# Side-chain replacements in a nanobody against a bacterial tetratricopeptide repeat protein

A helical surface that mixes hydrophobic patches with charged and polar groups poses a double problem: a binder must cover the greasy parts while giving any polar group it buries a substitute for water. The target here, a bacterial tetratricopeptide repeat-containing protein, presented such a surface to a nanobody.

Target sequence: MDETLTRINEGVQLHHQQGRREAARDLFAQVWEEIGGERGDPLHVCVLAHSMADVQDDVHEELLWDQRALAAADLLTDGRVAQAGVPMSVAALYPSLHLNLGECYRRLGDLDRARECLRQARAGIDALGDDAYGQLIRSGLDRLAQQLG

Starting nanobody: QVQLVESGGGLVQAGGSLRLSCAASGRTISRYNMGWFRQAQGKEREFVATIYSDDGSTYYTNSVKGRFTISRDDATNTVYLQMNSLKPEDTAIYYCAAVRGSSSFALIGIFGLIYWGQGTQVTVSS

Structure prediction before any mutation:
Amino acid sequence: MDETLTRINEGVQLHHQQGRREAARDLFAQVWEEIGGERGDPLHVCVLAHSMADVQDDVHEELLWDQRALAAADLLTDGRVAQAGVPMSVAALYPSLHLNLGECYRRLGDLDRARECLRQARAGIDALGDDAYGQLIRSGLDRLAQQLG
Amino acid sequence: QVQLVESGGGLVQAGGSLRLSCAASGRTISRYNMGWFRQAQGKEREFVATIYSDDGSTYYTNSVKGRFTISRDDATNTVYLQMNSLKPEDTAIYYCAAVRGSSSFALIGIFGLIYWGQGTQVTVSS
Repeated sequence: MDETLTRINEGVQLHHQQGRREAARDLFAQVWEEIGGERGDPLHVCVLAHSMADVQDDVHEELLWDQRALAAADLLTDGRVAQAGVPMSVAALYPSLHLNLGECYRRLGDLDRARECLRQARAGIDALGDDAYGQLIRSGLDRLAQQLG
Repeated sequence: QVQLVESGGGLVQAGGSLRLSCAASGRTISRYNMGWFRQAQGKEREFVATIYSDDGSTYYTNSVKGRFTISRDDATNTVYLQMNSLKPEDTAIYYCAAVRGSSSFALIGIFGLIYWGQGTQVTVSS
């Protein structure tokens, strides 16, 4: 695993396993500065922006970080992703990226944008495997569909 | 870190019932989406059911709808799978799984953030 991704994962573990949300946010902010912010390596920007979104209290801030993650993903190649040791294709990231955005728009009450995110996620669904991750994303999309009625 | 231990598996005749338990420790499960997966011999692990931490909503794979019920008891830090009308094709090792609620879904794949128990065997005889 890429050295920067390893540091980001340490912050993720602070939040997930220790409940240390503020410490995780501080670590992510430090790494964000070190990589040069949005001008950093698109893989680092994508993963870090997603991690930062998970530690926001405000859904508007969460949405902004998720939008940064999507923008960075548009600059990724399968070669770069494989080089970093990420076990997914770039195409396999898109259903999850759109699912996260759709969840944010739903919580904000922007149901039209949430439905568009759902359509975009489903358009990419064939890139997901039949493994536990792929099945989790599919169930999340079905749940979002039910919530949007 | 969250640790998951399944119990309640065993041998049962077709048409019978079992209740699986998943005891969690290390973390309270109140912030985790909890689920069950199963793995039949020679097959990939497959999704069975999820119960979401934010609103308690449930989602089931089609082959178990109406027969299986997932529930959670946050006070005892335990998740259950009630399995009714069991069929031989339900034979599998059943795994409890935890994913922190509100996690960005891509991170789950990138960092392997599905936490697994060790599994409990369910065998349904004809």

All structures and binding effects below were computed, and only experiments could confirm them. Numbering runs sequentially along each chain, not by an antibody scheme.

Initially, the nanobody's CDR2 loop gathered around target Arg143, while its long CDR3 loop spread across several helices. Each round modified the baseline, the best design so far.

## Round 1: Gly109Ile/Phe111Ile

Gly109Ile/Phe111Ile was predicted to impair binding severely. In CDR3, Phe111 had rested against target Met1, Leu5, Ile8, Asn9, Val12 and Val47, while Gly109 grazed target Pro87, Met88 and Tyr133. Isoleucine may have filled the ring's largely hydrophobic site poorly, but the variant could not be placed reliably, leaving the cause uncertain.

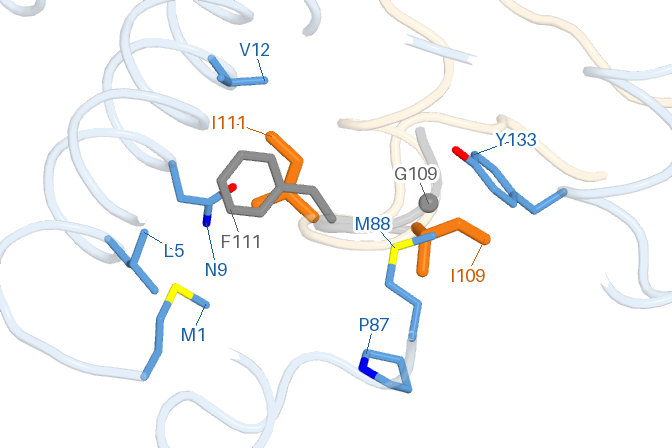
Gly109Ile/Phe111Ile near target Met1, Val12 and Tyr133, with old side chains gray, new ones orange and target residues blue. Throughout, dashed lines are the polar contacts of just the one model drawn; the text goes by what most predictions agree on, which may be fewer bonds.

## Round 2: Tyr52Phe/Ser104Thr

Tyr52Phe/Ser104Thr was a far poorer predicted binder. CDR2's ring at 52 still lay against target Arg143. In CDR3, Ser104 had hydrogen-bonded to the side chains of target His50, Asp54 and Asn100; of these bonds, threonine kept only that to Asp54. Its extra methyl may have crowded this polar site.

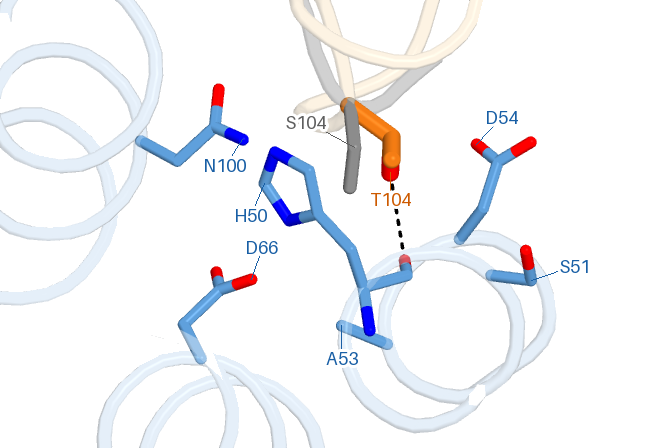
Ser104Thr among target His50, Asp54 and Asn100.

## Round 3: Tyr59Asn/Ala106His

Tyr59Asn/Ala106His was predicted to diminish binding. CDR2 position 59 traded contact with target Asp142 for hydrogen bonds to Ser139. CDR3's His106 bonded to target His50, which alanine had only brushed, but neighboring Ser104 and Phe105 lost hydrogen bonds, possibly outweighing the gains.

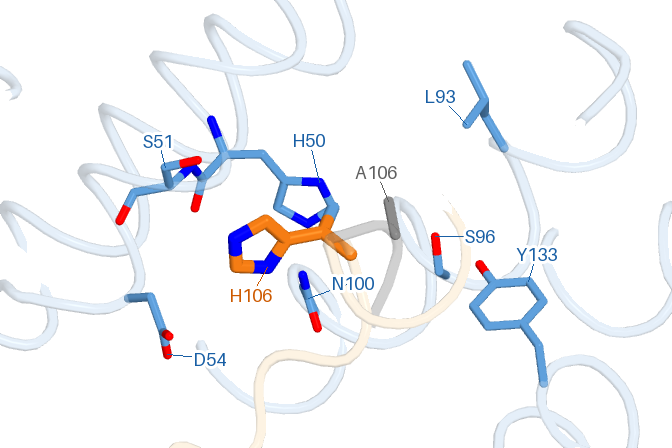
Ala106His beside target His50, Leu93 and Ser96.

## Round 4: Tyr52Phe/Ser102Val

Tyr52Phe/Ser102Val gave a poorer predicted binder. Phe52 touched target Ser139 as well as Arg143, and CDR3's Val102 met target Asp54 more fully than serine had. However, binder Phe47 and Ser57 lost hydrogen bonds to target Gln135 and Arg143, respectively, which the added packing perhaps could not repay.

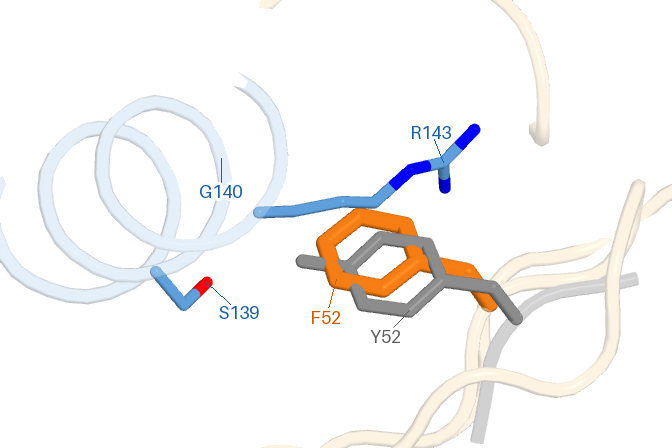
Tyr52Phe beside target Ser139, Gly140 and Arg143.

## Round 5: Phe105Pro/Gly109Lys

Phe105Pro/Gly109Lys was predicted to improve binding and became the baseline. Within CDR3, Pro105 retained contact with target Leu136 and Ile137, although it lost phenylalanine's backbone hydrogen bonds. Lys109 reached where glycine could not, lying against target Pro87 and Tyr133 and forming a salt bridge with Asp131. That charge pairing plausibly helped, but neither replacement was tested alone.

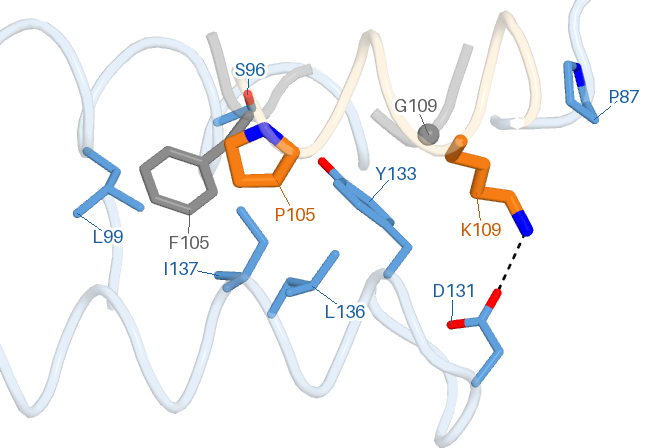
Phe105Pro/Gly109Lys with target Pro87, Asp131, Tyr133 and Leu136.

## Round 6: Tyr52Phe/Leu113Glu

Tyr52Phe/Leu113Glu was predicted to diminish binding sharply. Phe52 lacked the hydrogen bond that tyrosine now made to target Ser139. CDR3's Leu113 had covered target Val12 and His16, whereas glutamate bonded to target Gln13 instead. A carboxylate probably suited that partly nonpolar patch badly.

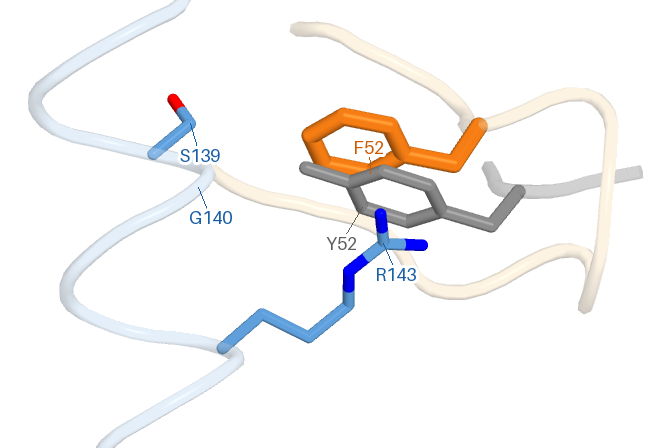
Tyr52Phe near target Ser139 and Arg143.

## Round 7: Tyr59Leu/Ser104Asn

The Tyr59Leu/Ser104Asn variant was a poorer predicted binder. Leu59 touched target Ser139 instead of Asp142, and Asn104 added hydrogen bonds to target His50. Meanwhile, binder Tyr52 lost its bond to Ser139 and Pro105 left target Leu136, suggesting that local gains disturbed the wider fit.

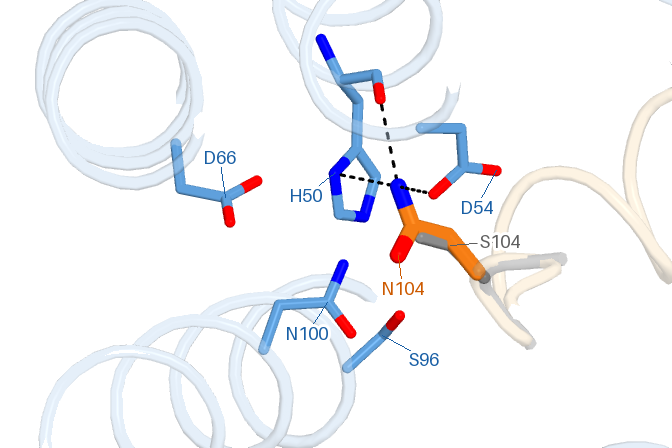
Ser104Asn among target His50, Asp54 and Asn100.

## Round 8: Tyr52Glu/Asp54Trp

Tyr52Glu/Asp54Trp was predicted to impair binding. These CDR2 positions exchanged roles at target Arg143: Glu52 took over the salt bridge and Trp54 the packing. Framework Glu46 also came near target Asp130, a possible repulsion, and CDR1 lost contacts. Similar chemistry in a different arrangement apparently fitted less well.

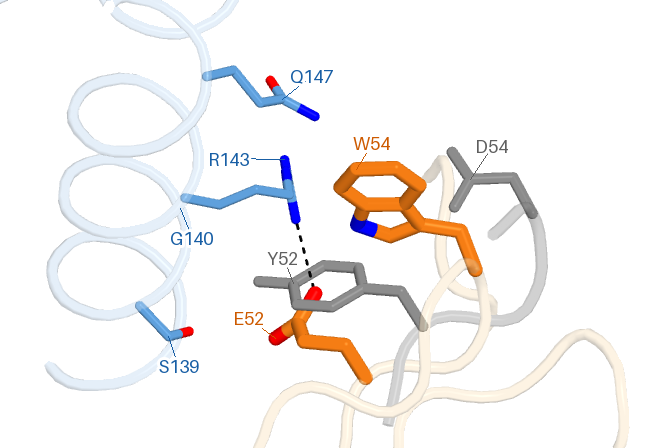
Tyr52Glu/Asp54Trp around target Arg143.

## Round 9: Ser103His/Ser104Tyr

Ser103His/Ser104Tyr yielded a poorer predicted binder. CDR3 position 103 gave up its hydrogen bond to target His16 for contacts with Asn100 and Leu136. Tyr104 bonded to target Glu62 and Asp66 instead of Asp54 and Asn100, so the longer side chain seemed to overshoot serine's partners.

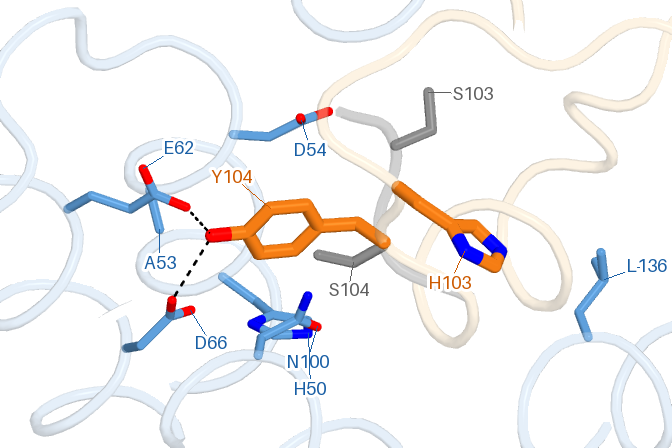
Ser103His/Ser104Tyr with target Glu62, Asp66, Asn100 and Leu136.

## Round 10: Ser104Asp/Ile108Leu

Ser104Asp/Ile108Leu was predicted to diminish binding. Asp104 hydrogen-bonded to target His50, Ser96 and Asn100 but brought negative charge close to target Asp66. In the same loop, Leu108 largely lost isoleucine's contact with target Leu136. Repulsion or looser packing could have been responsible.

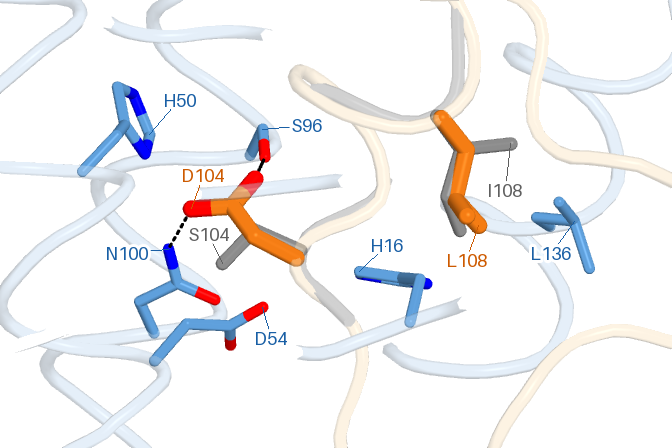
Ser104Asp/Ile108Leu with target His50, Asn100 and Leu136.

## Round 11: Tyr59Phe/Pro105Leu

Tyr59Phe/Pro105Leu was predicted to boost binding, and both replacements joined Lys109 in the baseline. Phe59 extended its contact from target Asp142 to Arg143 and Gln146. Leu105 kept proline's packing against target Tyr133, Leu136 and Ile137 and added a backbone hydrogen bond to Ser96. Binder Ser104 also regained bonds to target His50, perhaps because the loop was free of proline's rigid ring.

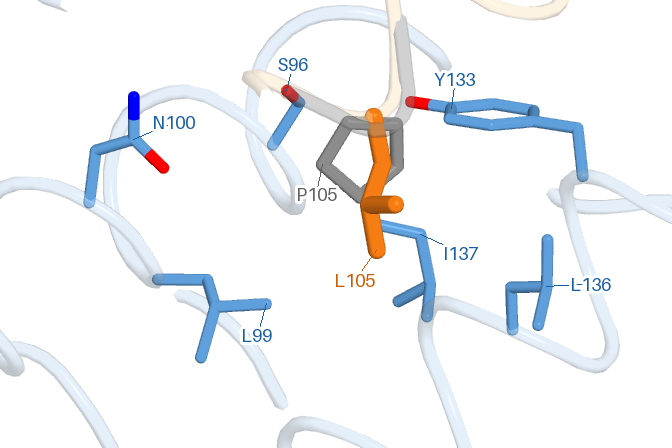
Pro105Leu among target Ser96, Tyr133, Leu136 and Ile137.

## Round 12: Asp54Glu/Phe111Asp

Asp54Glu/Phe111Asp was a much poorer predicted binder. Binder Glu54 preserved the salt bridge to target Arg143 but approached target Glu103. Asp111 abandoned the patch around target Ile8, Val12 and Val47, making only a backbone bond to Gln13. As in round 1, losing the aromatic ring was a likely cost.

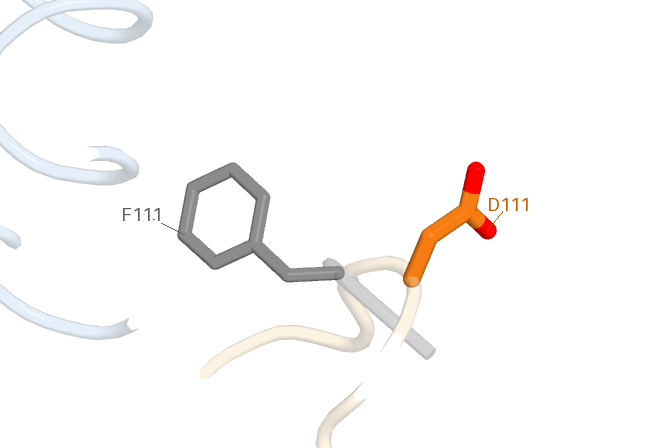
Phe111Asp, with the old binder overlaid on the new pose and no target residue close enough to draw.

## Round 13: Ser57Gln/Phe59Asn

Ser57Gln/Phe59Asn left predicted binding about the same, so the baseline stayed. Gln57 kept serine's hydrogen bond to target Arg143 and added Gln146, while Asn59 exchanged the ring's broad packing for a bond to target Ser139. These CDR2 changes may have offset each other.

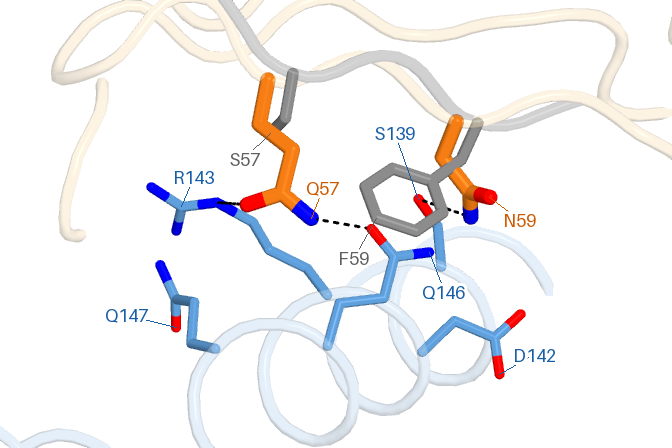
Ser57Gln/Phe59Asn along target Ser139, Arg143 and Gln146.

## Round 14: Tyr52Phe/Ser103Leu

Tyr52Phe/Ser103Leu was a comparable predicted binder and was not retained. Phe52 lost the bond to target Ser139, while Leu103 settled against target His16, which serine had only skimmed. This hinted that Tyr52Phe's partners caused the earlier setbacks, although Leu103 might have compensated here.

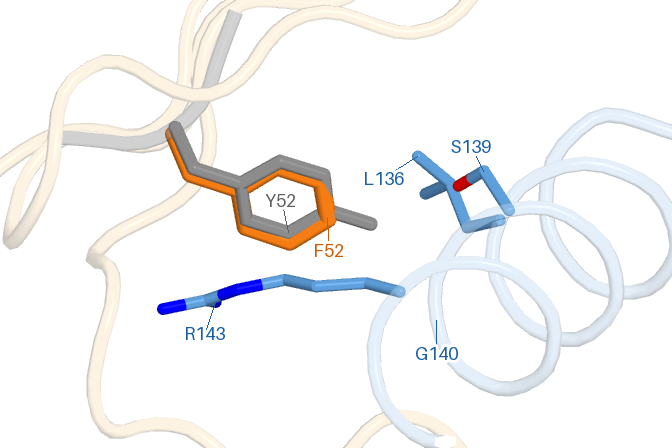
Tyr52Phe near target Leu136, Ser139 and Arg143.

## Round 15: Phe59Tyr/Lys109Gly

Phe59Tyr/Lys109Gly was predicted to impair binding. Tyr59 kept the ring contacts and added a hydrogen bond to target Gln146. Gly109 surrendered the salt bridge to target Asp131 and most contact with Pro87, Met88 and Tyr133, making lysine's removal the likelier cause.

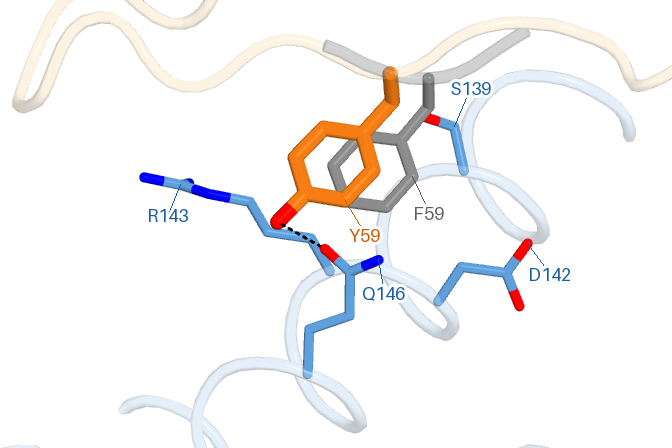
Phe59Tyr beside target Asp142, Arg143 and Gln146.

## Round 16: Ser57Lys/Tyr115Arg

With Ser57Lys/Tyr115Arg, predicted binding hardly changed, and the baseline stood. Lys57 lost serine's bond to target Arg143, while CDR3's Arg115 touched target Gln17 as tyrosine had. The bond from position 57 therefore appeared dispensable.

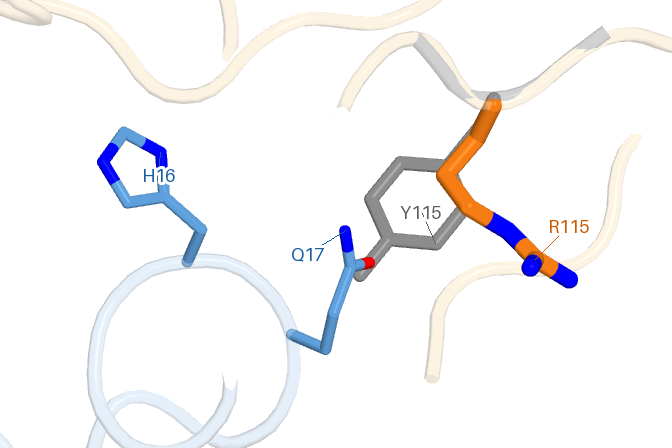
Tyr115Arg beside target His16 and Gln17.

## Round 17: Phe59Tyr/Arg100Pro

Phe59Tyr/Arg100Pro was predicted to leave binding essentially unchanged and was not adopted. Tyr59 again bonded to target Gln146, while CDR3's Pro100 kept arginine's contact with target His16 but lost His15. Either ring seemed acceptable at 59, pointing toward Leu105 as the useful replacement in round 11.

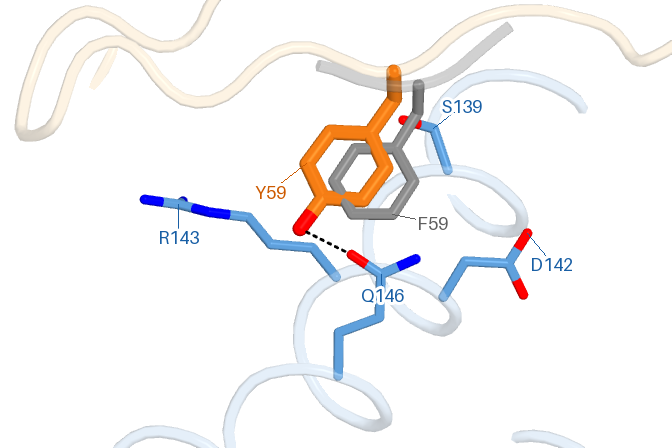
Phe59Tyr near target Asp142 and Gln146.

## Round 18: Ala106Leu/Tyr115Gly

Ala106Leu/Tyr115Gly was predicted to diminish binding greatly. Leu106 gained contact with target Met88 and Leu93 but lost alanine's backbone bond to Ser96, and binder Ser104 parted from target His50. Gly115 no longer reached target Gln17. Bulk at 106 may have displaced the loop, and glycine may have loosened it.

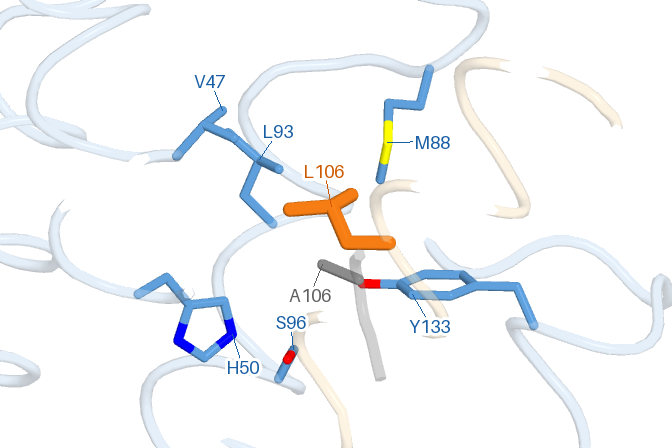
Ala106Leu among target His50, Met88, Leu93 and Tyr133.

## The resulting design: Tyr59Phe/Phe105Leu/Gly109Lys

The round 11 design was the best overall, a better predicted binder than the starting nanobody, with a confidently modelled interface.

Final sequence: QVQLVESGGGLVQAGGSLRLSCAASGRTISRYNMGWFRQAQGKEREFVATIYSDDGSTFYTNSVKGRFTISRDDATNTVYLQMNSLKPEDTAIYYCAAVRGSSSLALIKIFGLIYWGQGTQVTVSS

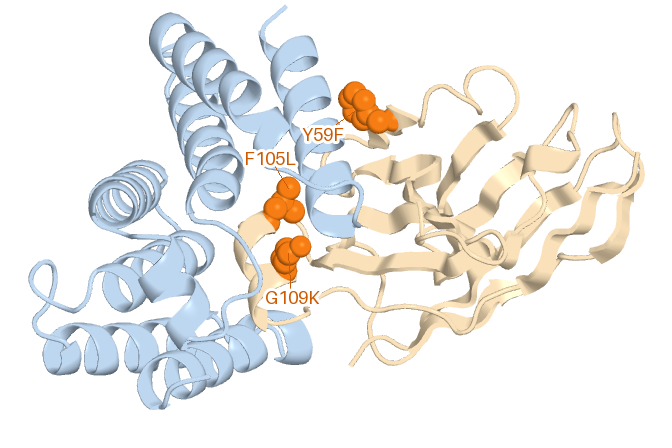
The final complex, with the target pale blue, the binder pale orange and the Tyr59Phe/Phe105Leu/Gly109Lys side chains as orange spheres.

## What this target wants from a binder

Because replacements came in pairs, individual preferences remained inferences. The predictions favored an interface carried mainly by CDR3: aromatic Phe111 and nonpolar Leu113 around target Val12, leucine at 105 against target Tyr133, Leu136 and Ile137, and positively charged Lys109 beside target Asp131. They also favored small residues near target His50 and Ser96, namely hydrogen-bonding serine at 104 and alanine at 106.

In CDR2, they favored keeping acidic Asp54 and Asp55 around target Arg143, flanked by rings at 52 and 59. Binder positions 57, 59 and 100 showed some tolerance. The changes to avoid, by these predictions, were enlarging 104 or 106, removing the ring at 111 or the lysine at 109, and putting carboxylates at 111 or 113. New hydrogen bonds offered little when established contacts were lost in exchange.